# Recognition of a Microbacterium DNA mismatch repair protein by a helical minibinder

The target was a DNA mismatch repair protein from Microbacterium, or possibly one domain of it: MQILERDTPTFDLPPWVRLTRAAPTLWRVADADGRPLGHVRAIASGDEWSFRAERYHGGTRSFRSLGEFWAVSDAFDCLRYQR

The starting design was a minibinder of 65 residues: QSEEEEEEEEEEEDERMLRFFIRKFLKTANQARKNGLGGFSKRTIRMLYQLASQIIKILRRMRRR

In silico complex, binder last:
């Protein structure tokens, strides 16, 4: 049951973060209360991953990129800051 | 009317993200400065470059409005 996890990044989670994996390199991010904050998407960048934070916009019914980060913790902080 | 509300939300989001990136850029640069010789490592410069690039992207977007 673990062979699919080799193709995705792993990261240490801050205690306030709740993740739900929606695709091999896409996670839905919620706070400790279960309130949705947005998505984090891992993007291949050379031999490394970068992480894109995305926030939902009800007016367009779509996610908008907030930015990309080398550290996933910065992507989580970015989503919390938009709260 | 909802197009105008979405444009306002995107403008506010851009401003918040600009503040977020500027803050992180300054924090990263100040820590590197405090570390003395070698504080501006290759990794640190790469991070500062990424942050600066995103600041520029946001500023260009705001200028077009």
């Amino acid at each position: 049951m673990q062979i699919l996890e080799r193709d995705t990044p792993t990261f240490d989670l801050p205690p306030w973060v709740r993740l739900t994996r929606a695709a091999p390199t896409l996670w839905r991010v919620a706070d400790a209360d279960g309130r949705p904050l947005g998505h984090v998407r891992a993007i291949a960048s050379g031999d490394e991953w970068s992480f894109r934070a995305e926030r939902y916009h009800g007016g367009t019914r779509s996610f908008r990129s907030l930015g990309e980060f080398w550290a996933v913790s910065d992507a989580f902080d970015c989503l919390r800051y938009q709260r | 009317q909802s197009e105008e509300e979405e444009e306002e939300e995107e403008e506010e989001e851009d401003e918040r993200m600009l503040r977020f990136f500027i803050r992180k850029f300054l924090k990263t640069a100040n820590q590197a400065r405090k570390n003395g010789l070698g504080g501006f490592s290759k990794r640190t410069i790469r991070m500062l470059y990424q942050l600066a690039s995103q600041i520029i992207k946001i500023l260009r977007r705001m200028r077009r409005r």

All structures and binding effects described here were computed, not measured.

The target's site had a basic patch formed by Arg55 and Arg64 with His57, a largely nonpolar surface including Leu66, Phe69, Trp70, Cys78 and Tyr81, and acidic groups at Glu48, Asp74 and Asp77. The binder laid two helices against it. Each step made changes to the parent, meaning the best binder design up to that point.

## 1. Phe21Ile, Arg46Gln and Gln50Phe

After Phe21Ile, Arg46Gln and Gln50Phe, the predicted affinity for the target was lower. In the first helix, Ile21 still met target Phe69 but no longer Gly67. In the second, Gln46 gave up the salt bridge to target Glu48, while Phe50 packed more widely but lost the hydrogen bonds to the target backbone at Glu68 and Trp70. The added packing apparently did not repay these losses.

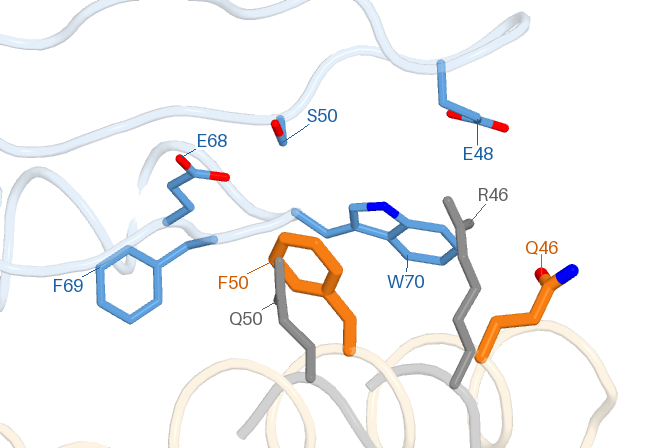
Gln50Phe and Arg46Gln, with old side chains gray, new ones orange, and target Glu48, Ser50, Glu68, Phe69 and Trp70 blue. Dashes in these pictures mark polar contacts in a single prediction; the text follows the consensus of the predictions, so the two can differ.

## 2. Glu9Arg and Phe20His

The Glu9Arg and Phe20His variant, set against the parent, was predicted to be a far weaker binder. It could not be placed reliably on the target. In the parent, Glu9 had paired with target Arg55, and Phe20 had lain against target Phe69, Asp77, Cys78 and Tyr81. Either the reversed charge or the smaller, more polar ring could have been responsible.

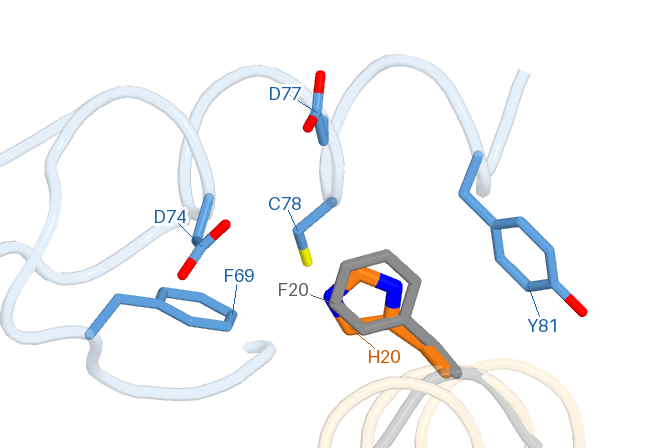
Phe20His laid onto the parent's pose, among target Phe69, Asp77, Cys78 and Tyr81.

## 3. Asp14Glu and Arg16Thr

With Asp14Glu and Arg16Thr, the modelled binder held the target less firmly. Glu14 kept the charge of aspartate but lost its salt bridge to target Arg64, suggesting that length mattered. Thr16 touched target Tyr81 and removed a positive charge from beside target Arg55, but forfeited the hydrogen bond to target Gln82.

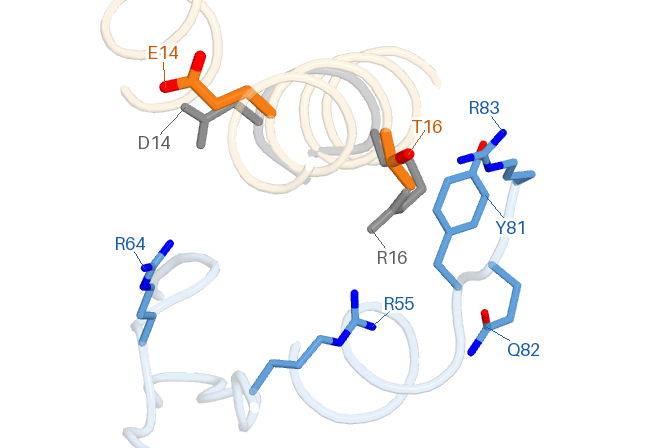
Arg16Thr and Asp14Glu with target Arg55, Arg64, Tyr81 and Gln82.

## 4. Glu9Asp and Asp14Phe

Consider Glu9Asp with Asp14Phe. Relative to the parent, the computed affinity was greatly lowered, and no dependable binding geometry emerged. The original acids had formed salt bridges with target Arg55 and Arg64, respectively. Shortening one and replacing the other with an aromatic ring probably spoiled the match to the basic patch.

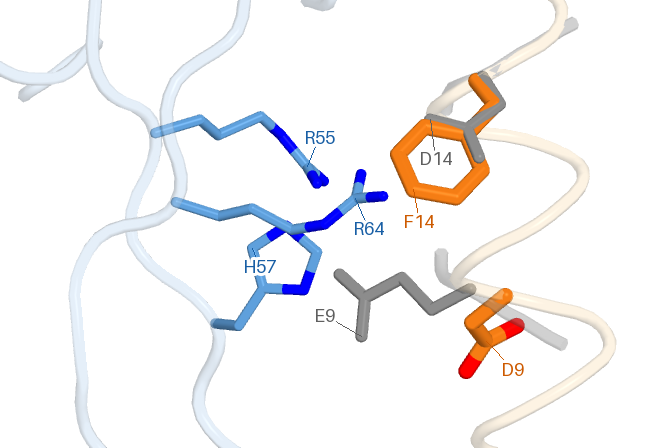
Glu9Asp and Asp14Phe laid onto the parent's pose, beside target Arg55, His57 and Arg64.

## 5. Met17Leu

Upon the Met17Leu change, the complex was predicted to form more readily, and this variant became the parent. From the first helix, methionine had reached target Leu66, Cys78 and Gln82; leucine kept only Leu66 and Gln82. The contacts alone did not explain the gain, although a less flexible side chain may have cost less to immobilize.

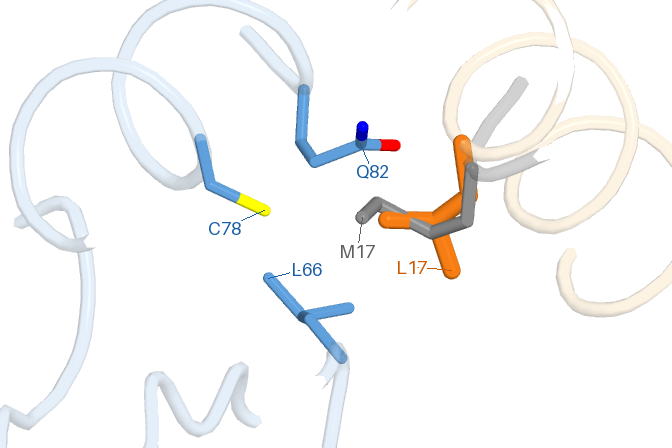
Met17Leu with target Leu66, Cys78 and Gln82.

## 6. Glu10Leu and Arg46Ile

After Glu10Leu and Arg46Ile, the expected affinity was much lower. Leu10 rested against target His57 and Arg64 but offered no complementary charge. Ile46 lost the salt bridge to target Glu48 and only grazed Trp70. Binder Glu6 also let go of target His57, so polar recognition seemed to suffer along both helices.

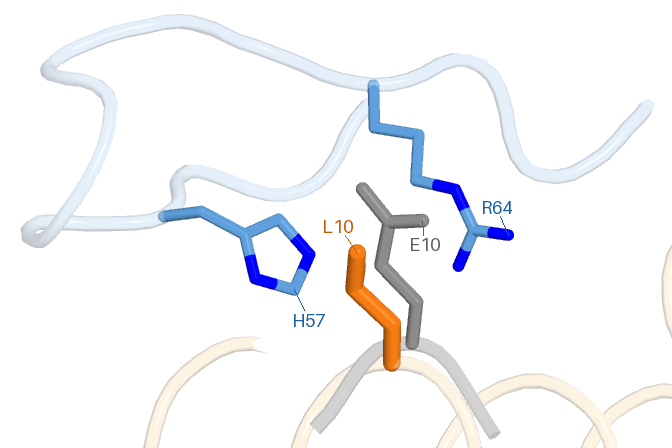
Glu10Leu beside target His57 and Arg64.

## 7. Met47Asp, Gln54Asn and Ile58Thr

The variant carrying Met47Asp, Gln54Asn and Ile58Thr was a stronger predicted binder than the parent, and all three second-helix changes were carried forward. The shorter Asn54 kept the contact with target Gly67 and the hydrogen bond to the backbone of target Glu68. Position 47 still only brushed target Trp70, and position 58 still had no lasting partner. Binder Leu51 replaced Gln50 against target Phe69, perhaps reflecting a better-seated helix, but no single change could be credited.

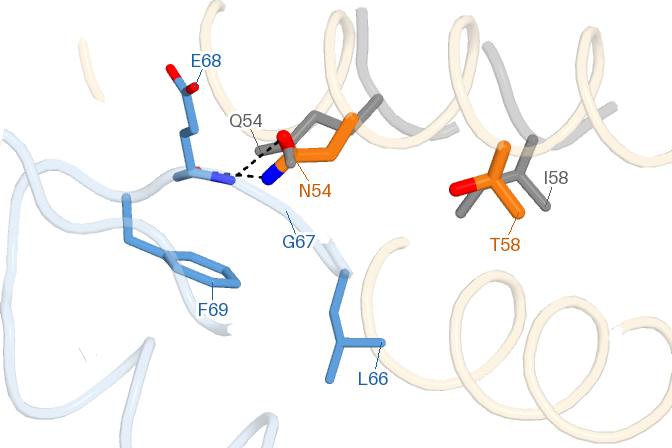
Gln54Asn and Ile58Thr with target Leu66, Gly67, Glu68 and Phe69.

## 8. Glu10Trp, Arg23Lys and Asp47Leu

With Glu10Trp, Arg23Lys and Asp47Leu, the binder was predicted to hold the target far less firmly. Trp10 spread over target His57, Thr60 and Arg64 and hydrogen-bonded to His57, but the salt bridge from this position to Arg64 disappeared, as did binder Glu6's hydrogen bond to His57. Positions 23 and 47 were marginal both before and after, making position 10 the likeliest, though unproven, cause.

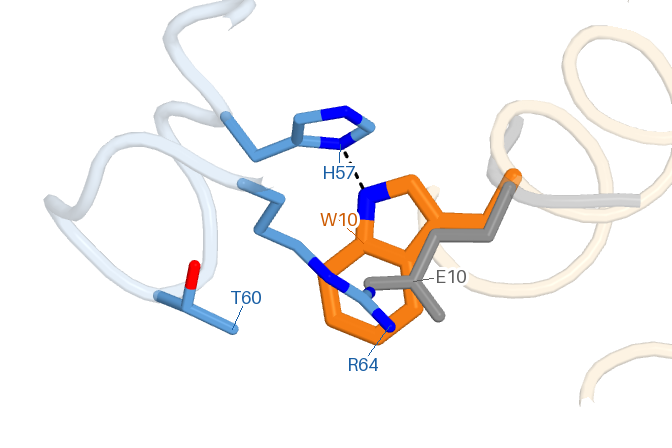
Glu10Trp with target His57, Thr60 and Arg64.

## 9. Leu51Phe

Consider Leu51Phe. The predicted affinity was neither appreciably raised nor lowered, and the parent was retained. The ring kept leucine's contact with target Phe69 and also reached Asp74. Elsewhere, binder Gln50 gained a hydrogen bond to the backbone of target Glu68, while binder Arg16 lost one to target Gln82. Gains and losses may have cancelled.

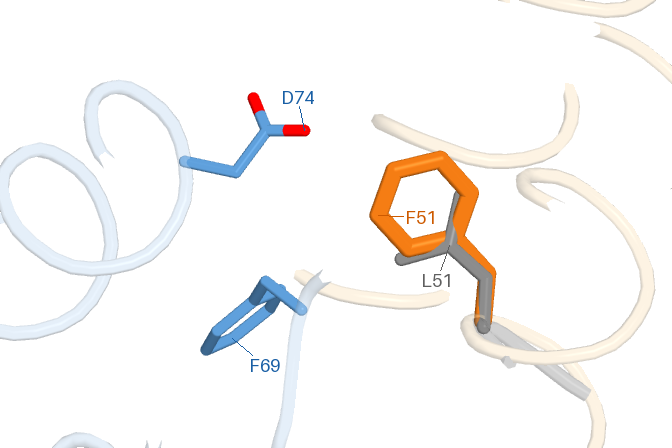
Leu51Phe beside target Phe69 and Asp74.

## 10. Arg46Lys

Upon the Arg46Lys change, the modelled complex formed about as readily, so arginine stayed. Lysine reproduced both the salt bridge to target Glu48 and the packing against target Trp70. A positive charge on a long aliphatic stem appeared sufficient here.

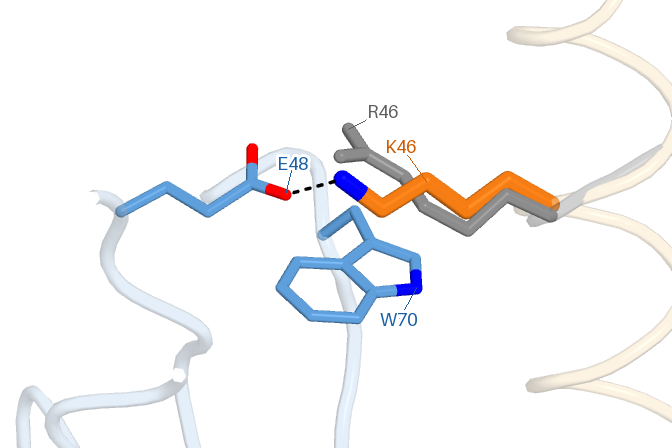
Arg46Lys with target Glu48 and Trp70.

## 11. Glu10Leu, Arg16Glu and Leu51Asn

After Glu10Leu, Arg16Glu and Leu51Asn, the computed affinity was lower. Leu10 could not form a salt bridge with target Arg64, and the polar Asn51 fell away from target Phe69. Glu16 removed the like charge near target Arg55 and lay against Gln82, but lost the hydrogen bond to that residue and the contact with target Tyr81. Any relief of repulsion was apparently outweighed.

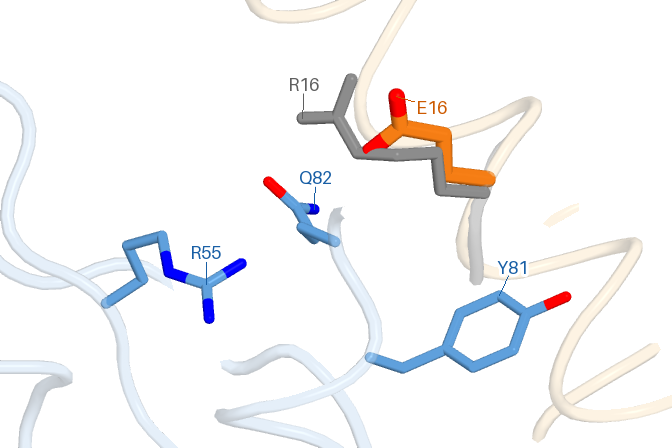
Arg16Glu with target Arg55, Tyr81 and Gln82.

## 12. Glu9His and Arg46Asn

The Glu9His and Arg46Asn variant, set against the parent, was a weaker predicted binder. Glu9 had only skimmed target His57 in this parent, and His9 found no stable partner. The clearer loss was at position 46, where the short, neutral asparagine made no salt bridge to target Glu48 and scarcely reached Trp70. Binder Glu10 also lost its salt bridge to target Arg64.

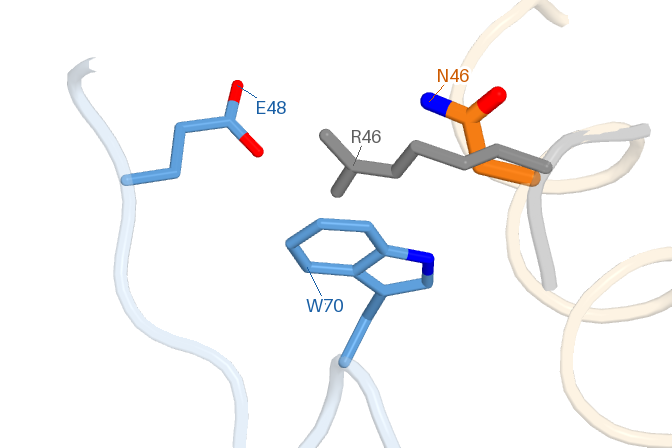
Arg46Asn with target Glu48 and Trp70.

## 13. Glu13Trp

With Glu13Trp, the modelled binder held the target far less firmly. From the first helix, Glu13 had bridged target Arg55 and Arg64 while hydrogen-bonding to His57. Tryptophan lay against target Arg55, His57 and Leu66 and made a backbone hydrogen bond with Gln82, but lost the ionic pairing. Because the change stood alone, it suggested that bulk was a poor substitute for this carboxylate network.

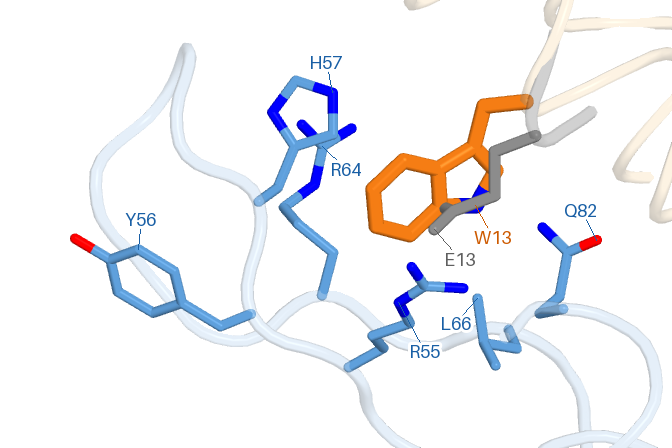
Glu13Trp among target Arg55, His57, Arg64, Leu66 and Gln82.

## 14. Glu10Ala and Glu13Arg

Consider Glu10Ala with Glu13Arg. Relative to the parent, the predicted affinity was sharply lowered. Ala10 no longer engaged target Arg64. Arg13 kept a hydrogen bond to target His57 but brought a positive charge close to that same arginine, probably turning attraction into repulsion.

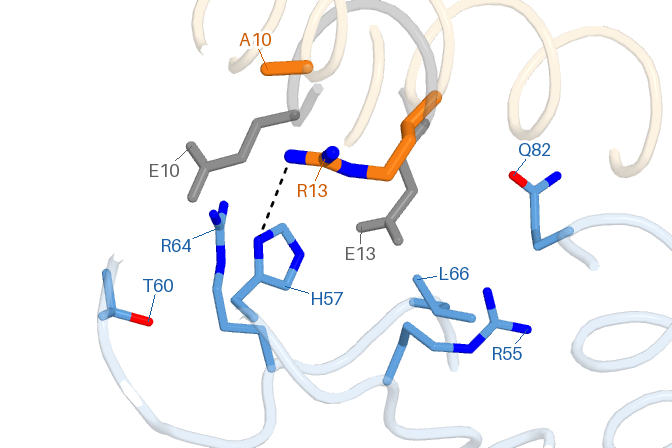
Glu13Arg and Glu10Ala with target Arg55, His57, Thr60 and Arg64.

## 15. Leu17Tyr and Phe21Leu

Upon the Leu17Tyr and Phe21Leu changes, the complex was expected to form far less readily, and its arrangement was left uncertain. Leu17 had rested on target Leu66 and Gln82, and Phe21 on target Phe69. Tyrosine may have been too bulky or polar for the former spot, and leucine a poorer partner for the aromatic ring; the effects could not be separated.

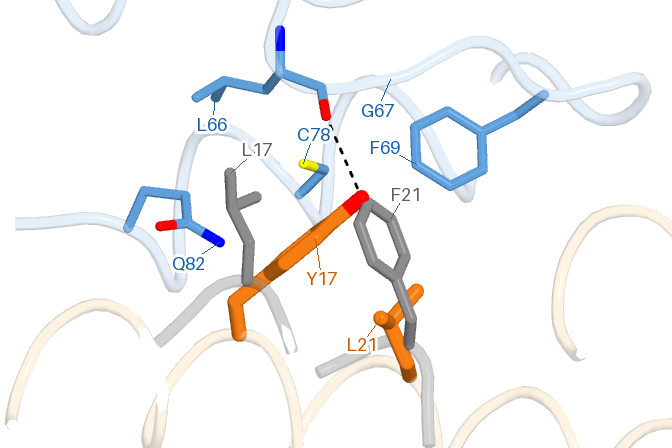
Leu17Tyr and Phe21Leu laid onto the parent's pose, near target Leu66, Phe69, Cys78 and Gln82.

## 16. Glu13His, Asp14Glu and Arg46Tyr

After Glu13His, Asp14Glu and Arg46Tyr, the predicted affinity was much lower. No trustworthy bound structure was obtained. All three original residues had made salt bridges, Glu13 and Asp14 to the target's basic patch and Arg46 to target Glu48, so the step plausibly loosened both helices at once.

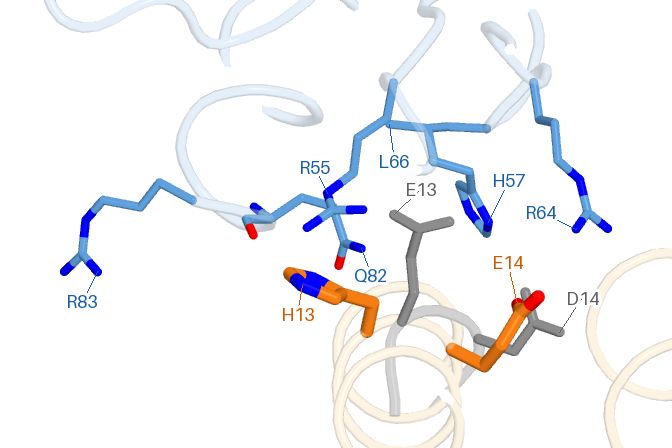
Glu13His and Asp14Glu laid onto the parent's pose, near target Arg55, His57, Arg64 and Leu66.

## 17. Glu13Gln

The Glu13Gln variant, set against the parent, was computed to be a weaker binder. Glutamine lost the salt bridges to target Arg55 and Arg64 and the hydrogen bond to His57, making only glancing contact with target Arg55, Leu66 and Gln82. Since the side chain was nearly unchanged in size, this pointed to the negative charge itself as important.

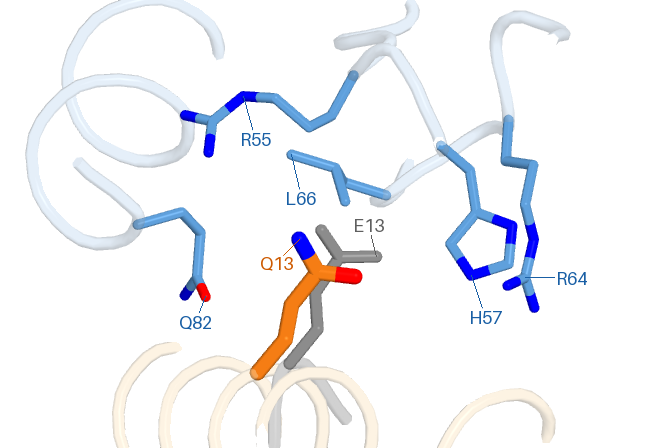
Glu13Gln among target Arg55, His57, Arg64, Leu66 and Gln82.

## 18. Glu9Tyr and Arg46Tyr

With Glu9Tyr and Arg46Tyr, the binder was expected to hold the target much less firmly. Both rings found partners, Tyr9 on target His57 and Tyr46 on target Trp70, where a backbone hydrogen bond also formed. However, the salt bridge to target Glu48 was gone, and binder Leu17 and Arg16 lost their respective packing and hydrogen bond with target Gln82. Aromatic contact again seemed unable to replace complementary charge.

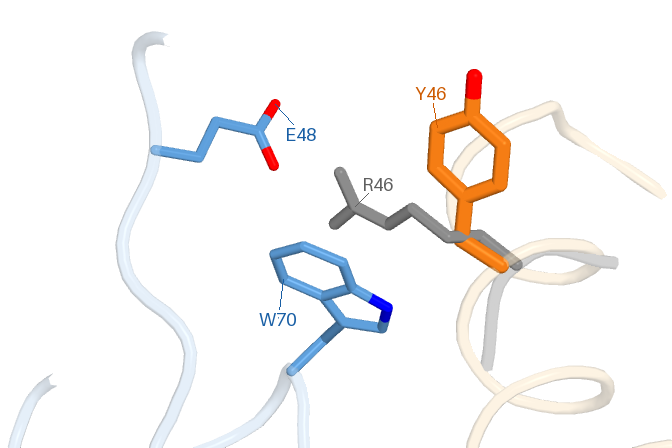
Arg46Tyr with target Glu48 and Trp70.

## 19. Arg19Glu and Arg23Met

Consider Arg19Glu with Arg23Met. Relative to the parent, the predicted affinity was raised, and both changes were kept. These first-helix arginines had hardly reached target Tyr81, whereas both replacements packed against it and Glu19 added a hydrogen bond. Binder Glu9 regained its salt bridge to target Arg55, and binder Arg61 engaged target Arg64 and the backbone of Ser65. A closer fit around the tyrosine probably helped, though the share of each change was unknown.

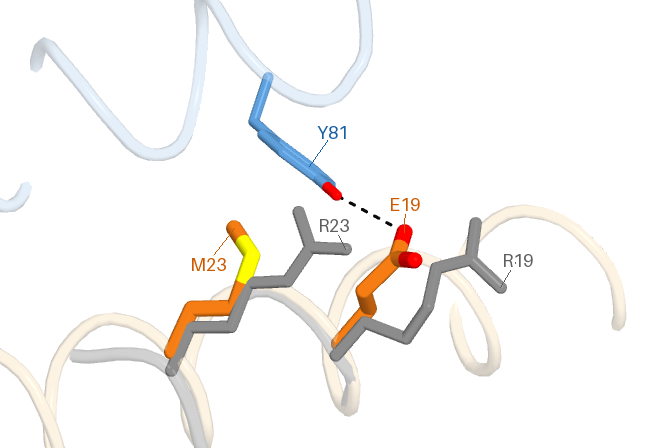
Arg19Glu and Arg23Met beside target Tyr81.

## The resulting design

The best design came from step 19: QSEEEEEEEEEEEDERLLEFFIMKFLKTANQARKNGLGGFSKRTIRDLYQLASNIIKTLRRMRRR

It carried Met17Leu, Arg19Glu, Arg23Met, Met47Asp, Gln54Asn and Ile58Thr. It was predicted to bind far better than the starting design, and its interface was modelled with confidence.

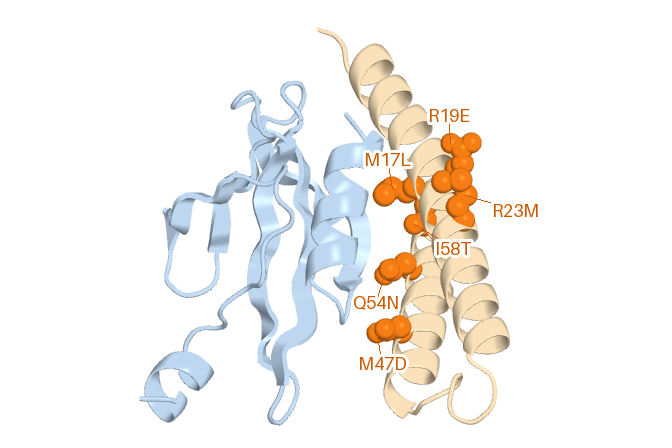
The whole final complex, with the target pale blue, the binder pale orange and side chains that differ from the start as orange spheres.

## What the target asked of a binder

The predictions favored an acidic face on the binder's first helix, set against target Arg55, His57 and Arg64. The evidence was firmest for glutamate at position 13. Binder Glu6 was never varied, and Glu9, Glu10 and Asp14 were supported only by combined changes.

Farther along, the favored design set binder Leu17 against target Leu66, and binder Phe20, Phe21 and Leu51 against target Phe69, with phenylalanine also tolerated at 51. Glutamate at 19 with methionine at 23 suited target Tyr81, while binder Lys24, also never varied, paired with target Asp74 and Asp77. On the second helix, the predictions favored arginine or lysine at 46 for target Glu48 and Trp70, and the best design kept an amide at 54 for the backbone of target Glu68.

The predictions argued against neutralizing or reversing the paired charges, and against trading them for larger nonpolar or aromatic groups even when those made new contacts. Steps that put polar rings at 17 or 20, or smaller side chains at 21, also fared poorly, although none of those changes was tested alone.